Side-chain edits in a minibinder for a limonene-1,2-epoxide hydrolase domain

The starting design is a helical minibinder of 92 residues, modelled against a limonene-1,2-epoxide hydrolase domain-containing protein from Actinomycetes.

Target sequence: MIIHPGAEPQNDAERAVVGFLDDWGPGGWPHMRDCYDRWMTDDVSWENTGSPATKGKHAAMDFLTTLHDTLDMEYCTAELLNIASRGNTVLTERIDRVHTADGSVAIEIPIMGTFVVEDGKIARYADYNADSPIRERFPRHHH

Starting binder: MDLLDKDSIEYKILRKIVKAMKKYKPEELPELVEEVLKELTPEQKQAMKQDKQFPQIALEFLMYAVANGEINYDIWEVLDFLRELKRRVRAE

The two are predicted to dock like this:
Amino acid sequence: MIIHPGAEPQNDAERAVVGFLDDWGPGGWPHMRDCYDRWMTDDVSWENTGSPATKGKHAAMDFLTTLHDTLDMEYCTAELLNIASRGNTVLTERIDRVHTADGSVAIEIPIMGTFVVEDGKIARYADYNADSPIRERFPRHHH
Amino acid sequence: MDLLDKDSIEYKILRKIVKAMKKYKPEELPELVEEVLKELTPEQKQAMKQDKQFPQIALEFLMYAVANGEINYDIWEVLDFLRELKRRVRAE
């Protein structure tokens, strides 16, 4: 995991989020799948803009498995540009990298993410995408 | 300006997929996949196998088509289709 100057975690909630993000990889797919089991609460909400939220850890892990199977996602790595928090709510600015089985980066995704931490675990994980490489090839017609 | 390249191999593949998704309902997944496999050229199938970014490009393109009301699928149905199409193309 890459942490920019000034984005070091400063409290227990921020350290839990950084620990979760750091644990994504490069350990391979079983390691990334099990990362969700280790770091998420049983009732976690995993939310991605444009998708229905998953409800519960097993639903989140099932969605992650579908992404693995469909997108050839072996694991992800995060680059943390900024982190801030208010109580147990943590806000992040990241670049997430999707890795294939040979370790190469298939895509980089700029992300703004919101987390809620309960007892050192992720209870809410909400990602908001910036513009993607596909939008550069297929521009939005809502300019 | 980022103009859509309608001559790209990716665009042509994805327009064939959208056309099939207009014809078949999500619960008709086997028929949908067979229709798409029939319409794709060997060159298009090879491009899908070689392009590491194609799965994510396809997901975003199809979800854009869903958001615009062009096809009536949810993200799980799109992901199930992409997973089965990938499995079938790689088995050839």

The binder's fifth helix lies along the target's Phe63 to Asp72 stretch. Its fourth helix meets target Leu71, Ile107 and Ile134, and its N-terminal loop rests near target Phe138. All structures and binding outcomes here are computed, not measured. Each variant edits the running best, initially the starting binder, and an edit is carried forward only where stated.

1. Is the Lys86 to His variant expected to outperform the running best in binding the target? Prediction: No, it underperforms by a wide margin. From the fifth helix, Lys86 hydrogen-bonds to the backbone of target Asp69 and Thr70 and forms a salt bridge with target Asp72. The variant cannot be placed reliably, but the shorter, mostly neutral histidine probably lacks the necessary reach and charge.

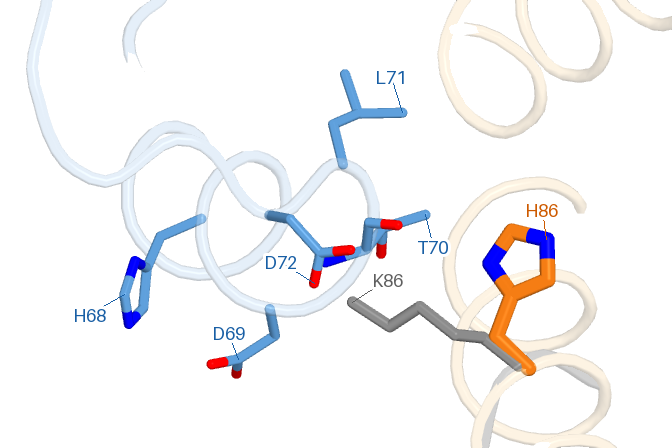
Lys86 to His, with the old side chain gray, the new one orange, and target residues including Asp69, Thr70 and Asp72 blue. In every panel, a dashed line is a polar contact in that particular model; the description keeps to bonds found in a majority of the models.

2. Is the Asp2 to Leu variant a stronger predicted binder than the running best? Prediction: No, equivalent. This N-terminal loop position trades contact with target Glu136 for target Pro133. Elsewhere, binder Tyr11 leaves target Phe138 and binder Glu60 loses its hydrogen bond to target Ser132, perhaps offsetting any nonpolar gain.

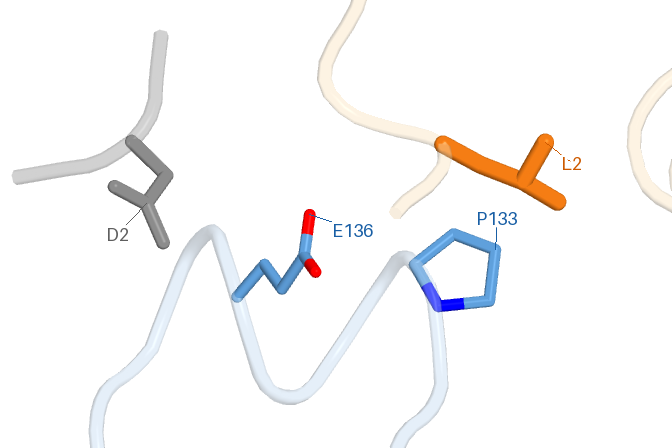
Asp2 to Leu near target Pro133 and Glu136, with the old binder laid onto the new pose.

3. Is the Pro55 to Ala variant predicted to be the better binder here? Prediction: No, worse. Pro55, in the fourth helix, rests against target Leu71. The alanine variant has no dependable pose, so reduced nonpolar contact is only a possible explanation.

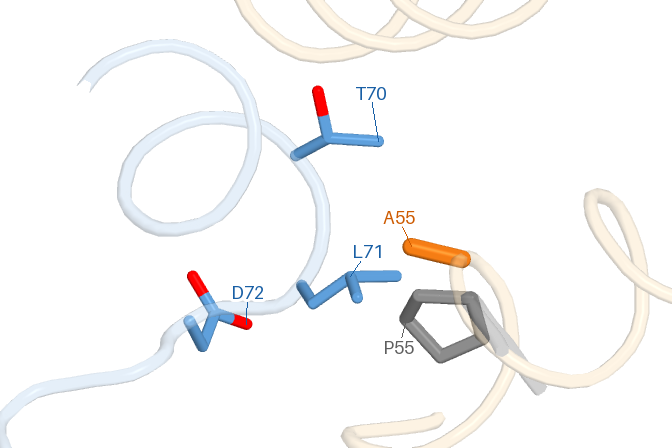
Pro55 to Ala beside target Thr70, Leu71 and Asp72.

4. Does Gln56 to Met favour or disfavour modelled binding? Prediction: Neither, it seems. Glutamine in this fourth-helix position touches target Ile107, and methionine adds target Leu71. Binder Leu4 and Phe61 both lose target Phe138, however, which may cancel the benefit.

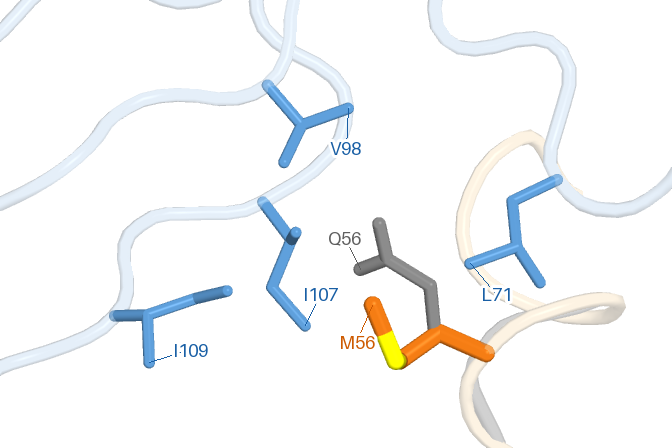
Gln56 to Met among target Leu71, Val98, Ile107 and Ile109.

5. Is the Arg83 to Lys variant expected to outperform the running best? Prediction: No, performance is on par. Lysine gives up arginine's contact with target Thr70 but keeps the salt bridge from the fifth helix to target Asp69. Either positive side chain appears to serve.

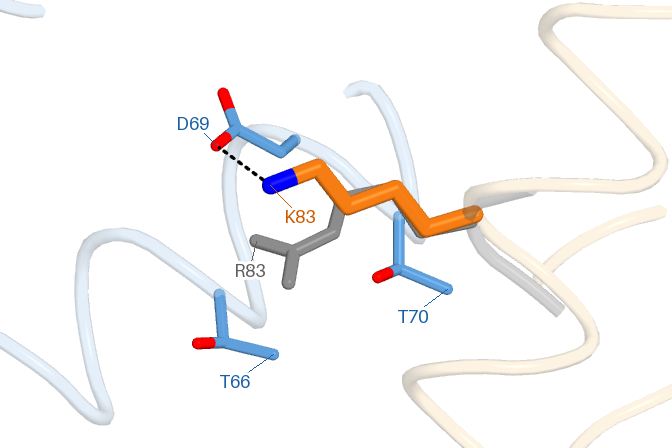
Arg83 to Lys beside target Thr66, Asp69 and Thr70.

6. Is the Pro55 to Trp variant a stronger predicted binder than the running best? Prediction: No, equivalent. Tryptophan lies against target Leu71 as proline does, while binder Trp76 loses target Thr66 and binder Arg83 loses target Thr70. Given the alanine result, covering that leucine may matter more than having proline itself.

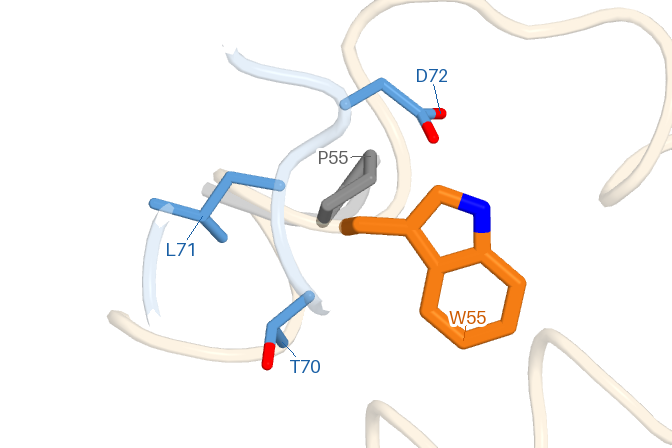
Pro55 to Trp beside target Thr70, Leu71 and Asp72.

7. Is the Lys52 to Gln variant predicted to be the better binder here? Prediction: No, worse. In the loop before the fourth helix, Lys52 forms a salt bridge with target Asp102 and a hydrogen bond with target Ser104. Neutral glutamine cannot keep that charge pairing, but without a reliable pose the cause of the drop remains open.

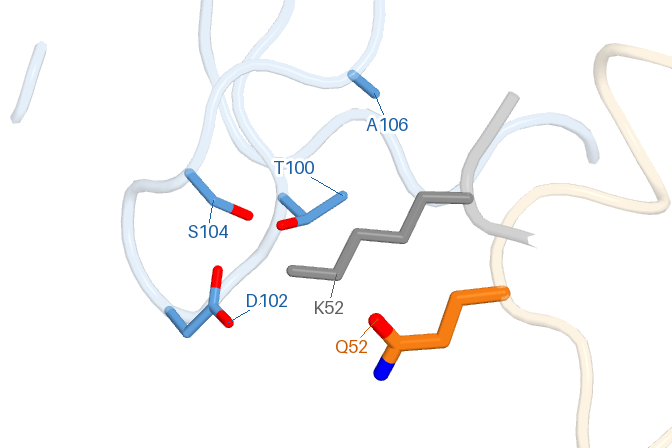
Lys52 to Gln near target Thr100, Asp102 and Ser104.

8. Does Lys86 to Gly favour or disfavour modelled binding? Prediction: It strongly disfavours it. No trustworthy pose emerges. Glycine has no side chain to reach target Asp72 or the nearby backbone, and it can loosen a helix. Since histidine also fares badly, losing lysine's interactions is the likelier shared cause.

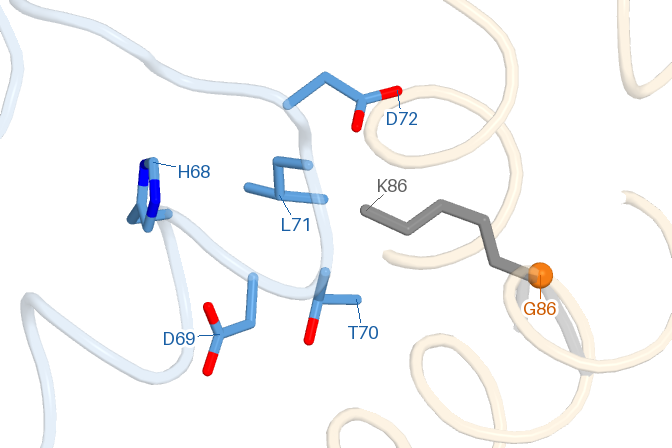
Lys86 to Gly near target Asp69, Thr70 and Asp72, with the variant laid onto the earlier design's pose.

9. Is the Ile75 to Tyr variant expected to outperform the running best? Prediction: Yes, it does. From the fifth helix, isoleucine touches only target Ser51, whereas tyrosine also reaches target Pro52 and Phe63, whose rings plausibly suit an aromatic partner. Elsewhere, binder Leu4, Ile57 and Glu60 gain packing, while binder Tyr11 and Phe61 lose target Phe138. Tyr75 is carried forward.

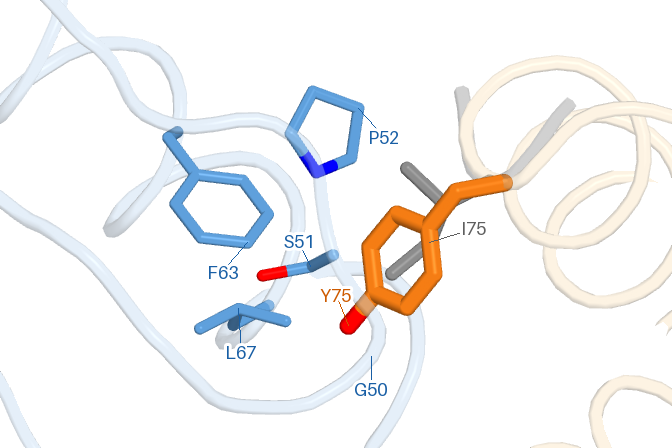
Ile75 to Tyr among target Ser51, Pro52, Phe63 and Leu67.

10. Is the Asp5 to Pro variant a stronger predicted binder than the running best? Prediction: Yes, much stronger. Aspartate only grazes target His141, while proline settles against target Phe138 and His141. Its rigid ring may also steady the N-terminal loop, where binder Asp2 gains a backbone hydrogen bond to target His141. Binder Gln56 and Ile57 pick up target Pro133 as binder Glu60 leaves it, and Ile57 loses target Phe138. Pro5 joins Tyr75 in the running best.

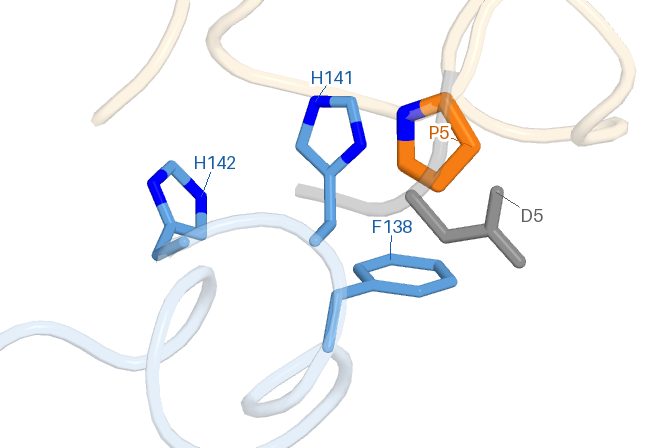
Asp5 to Pro beside target Phe138, His141 and His142.

11. Is the Gln53 to Lys variant predicted to be the better binder here? Prediction: No, comparable. Gln53, in the fourth helix, hydrogen-bonds to target Arg137 and the backbone of target Ala106. Lysine instead forms a salt bridge with target Glu136, apparently an even exchange.

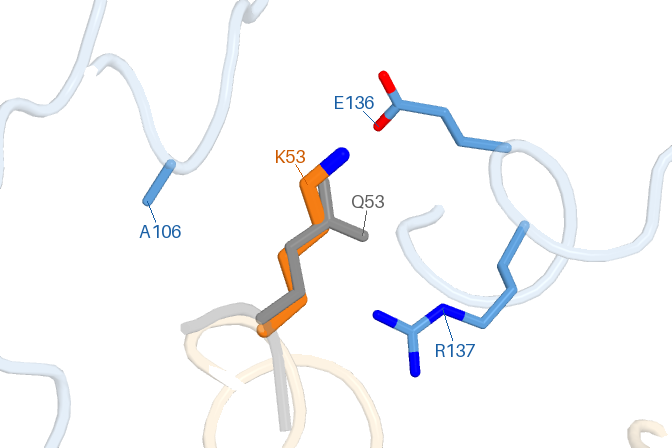
Gln53 to Lys near target Ala106, Glu136 and Arg137.

12. Does Arg90 to Lys favour or disfavour modelled binding? Prediction: Neither, it seems. This position late in the fifth helix loses its salt bridge with target Asp72 and finds no lasting replacement, while binder Leu3 gains contact with target His142. The bridge may be dispensable because binder Lys86 pairs with the same aspartate.

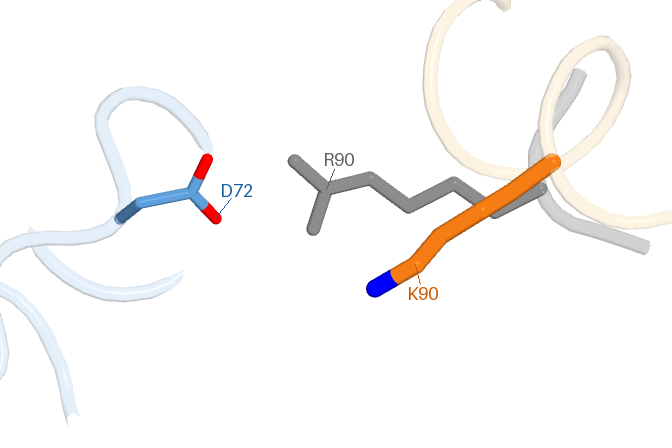
Arg90 to Lys near target Asp72.

13. Is the Lys52 to Leu variant expected to outperform the running best? Prediction: No, it is on par. Leucine gives up target Thr100, Asp102 and Ser104 and merely brushes target Asp72, against which binder Lys86 loses its packing. The charge at position 52 therefore seems unnecessary in this running best, despite the earlier glutamine result.

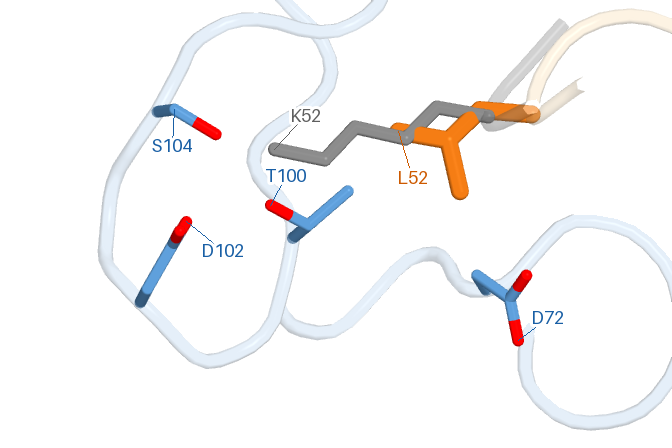
Lys52 to Leu near target Asp72, Thr100, Asp102 and Ser104.

14. Is the Asp51 to Trp variant a stronger predicted binder than the running best? Prediction: No, much weaker. The loop residue Asp51 forms a salt bridge with target Arg137, whereas tryptophan finds no stable partner. The binder shifts, its Leu4 and Pro5 leave target Phe138, and its Asp2 loses the hydrogen bond to target His141. Lost charge, added bulk or both could be responsible.

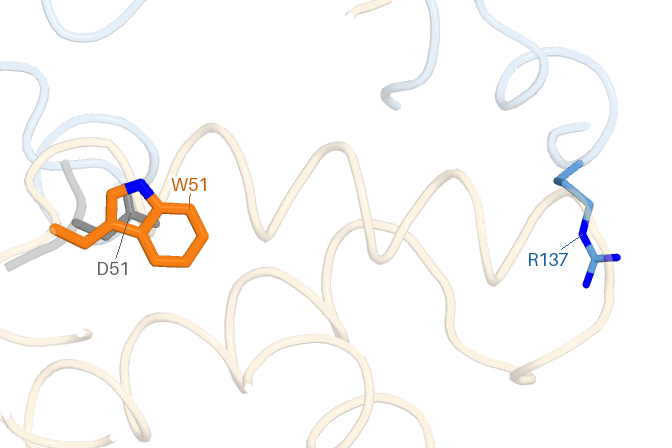
Asp51 to Trp near target Arg137.

15. Is the Lys52 to Gly variant predicted to be the better binder here? Prediction: No, comparable. Glycine drops lysine's contacts with target Thr100, Asp102 and Ser104 and scarcely meets target Asp72. This loop position now appears to manage without any side chain.

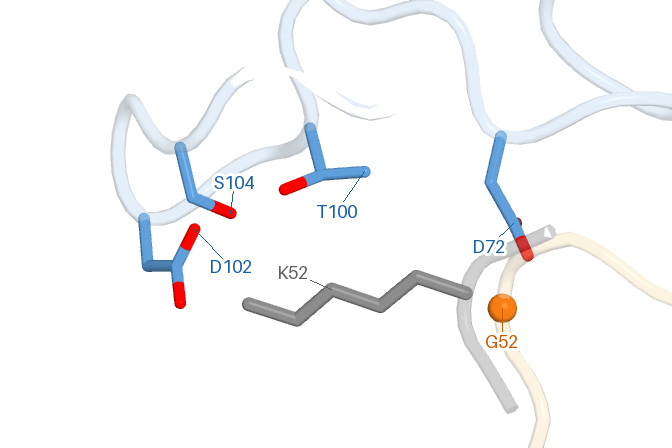
Lys52 to Gly near target Asp72, Thr100, Asp102 and Ser104.

16. Does Lys52 to Asn favour or disfavour modelled binding? Prediction: Neither, it seems. Lysine's salt bridge and hydrogen bond give way to faint contact with target Thr100 and Ala106. The contacts do not explain why the similar glutamine fares worse, though that variant lacks binder Tyr75 and Pro5, which may make the interface more tolerant.

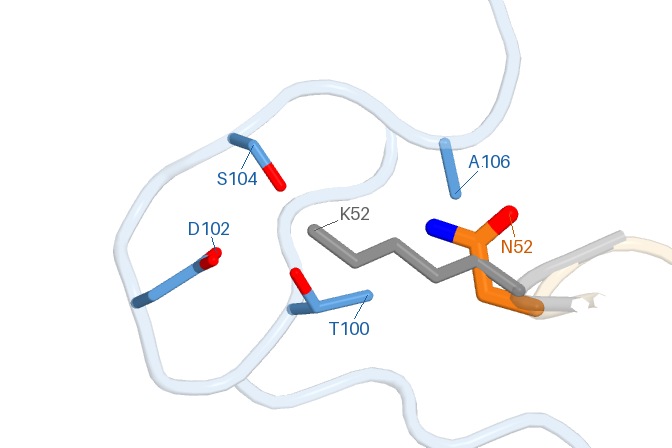
Lys52 to Asn near target Thr100, Asp102, Ser104 and Ala106.

17. Is the Asp2 to Ser variant expected to outperform the running best? Prediction: No, performance is on par. Both residues make the same backbone hydrogen bond to target His141, which presumably depends little on the side chain.

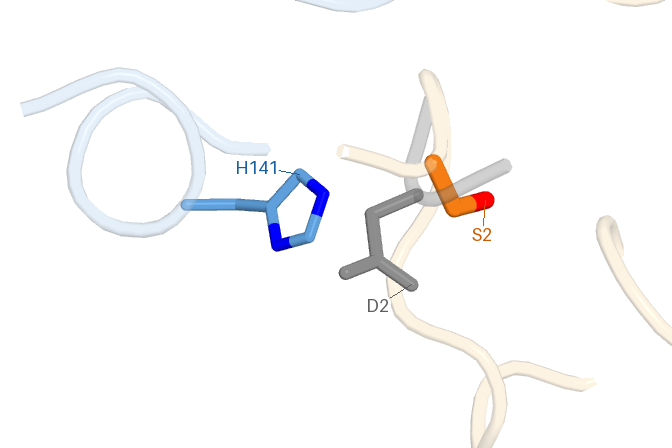
Asp2 to Ser beside target His141.

18. Is the Gln56 to Phe variant a stronger predicted binder than the running best? Prediction: Yes, much stronger. Glutamine now touches target Leu71 and Pro133, and phenylalanine keeps both while adding target Val98 and Ile107. A broad, rigid ring probably fills this nonpolar pocket better than a polar amide. Methionine's lack of gain hints that shape matters too, although that edit sits in an earlier design. Phe56 is carried forward.

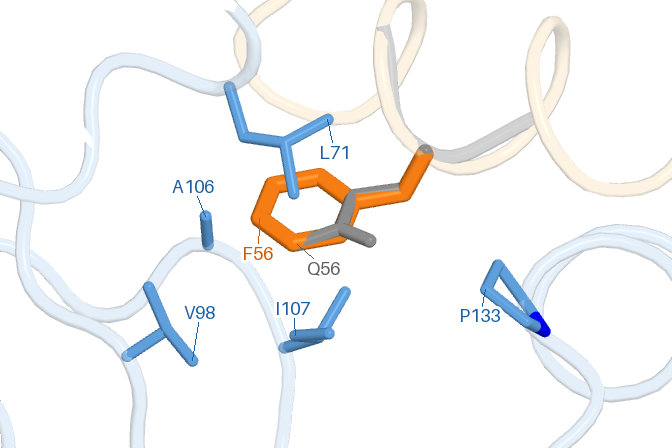
Gln56 to Phe among target Leu71, Val98, Ile107 and Pro133.

The best design overall combines Ile75 to Tyr, Asp5 to Pro and Gln56 to Phe. It is predicted to bind far better than the start, with a confidently modelled interface.

Final binder: MDLLPKDSIEYKILRKIVKAMKKYKPEELPELVEEVLKELTPEQKQAMKQDKQFPFIALEFLMYAVANGEINYDYWEVLDFLRELKRRVRAE

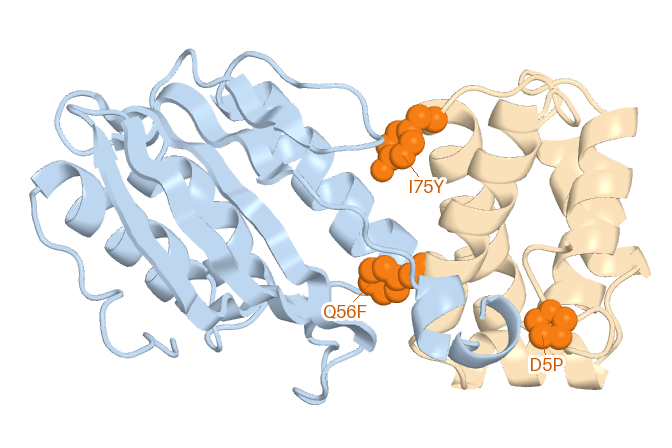
The whole final complex, with the target pale blue, the binder pale orange, and binder Pro5, Phe56 and Tyr75 as orange spheres.

The predictions favour rings against this target's nonpolar patches: phenylalanine at binder position 56 among target Leu71, Val98, Ile107 and Pro133, proline at 5 against target Phe138 and His141, and tyrosine at 75 against target Pro52 and Phe63. Binder position 55 appears to need enough nonpolar surface to cover target Leu71, which proline or tryptophan supplies.

They also favour keeping binder Lys86 paired with target Asp72 and the neighbouring backbone, and binder Asp51 paired with target Arg137. Other polar contacts look more negotiable, since binder positions 2, 53, 83 and 90 tolerate the replacements tried, as does 52 once Tyr75 and Pro5 are present. The binder edits to avoid, on these predictions, are histidine or glycine at 86, tryptophan at 51, alanine at 55 and, at least in the starting design, glutamine at 52.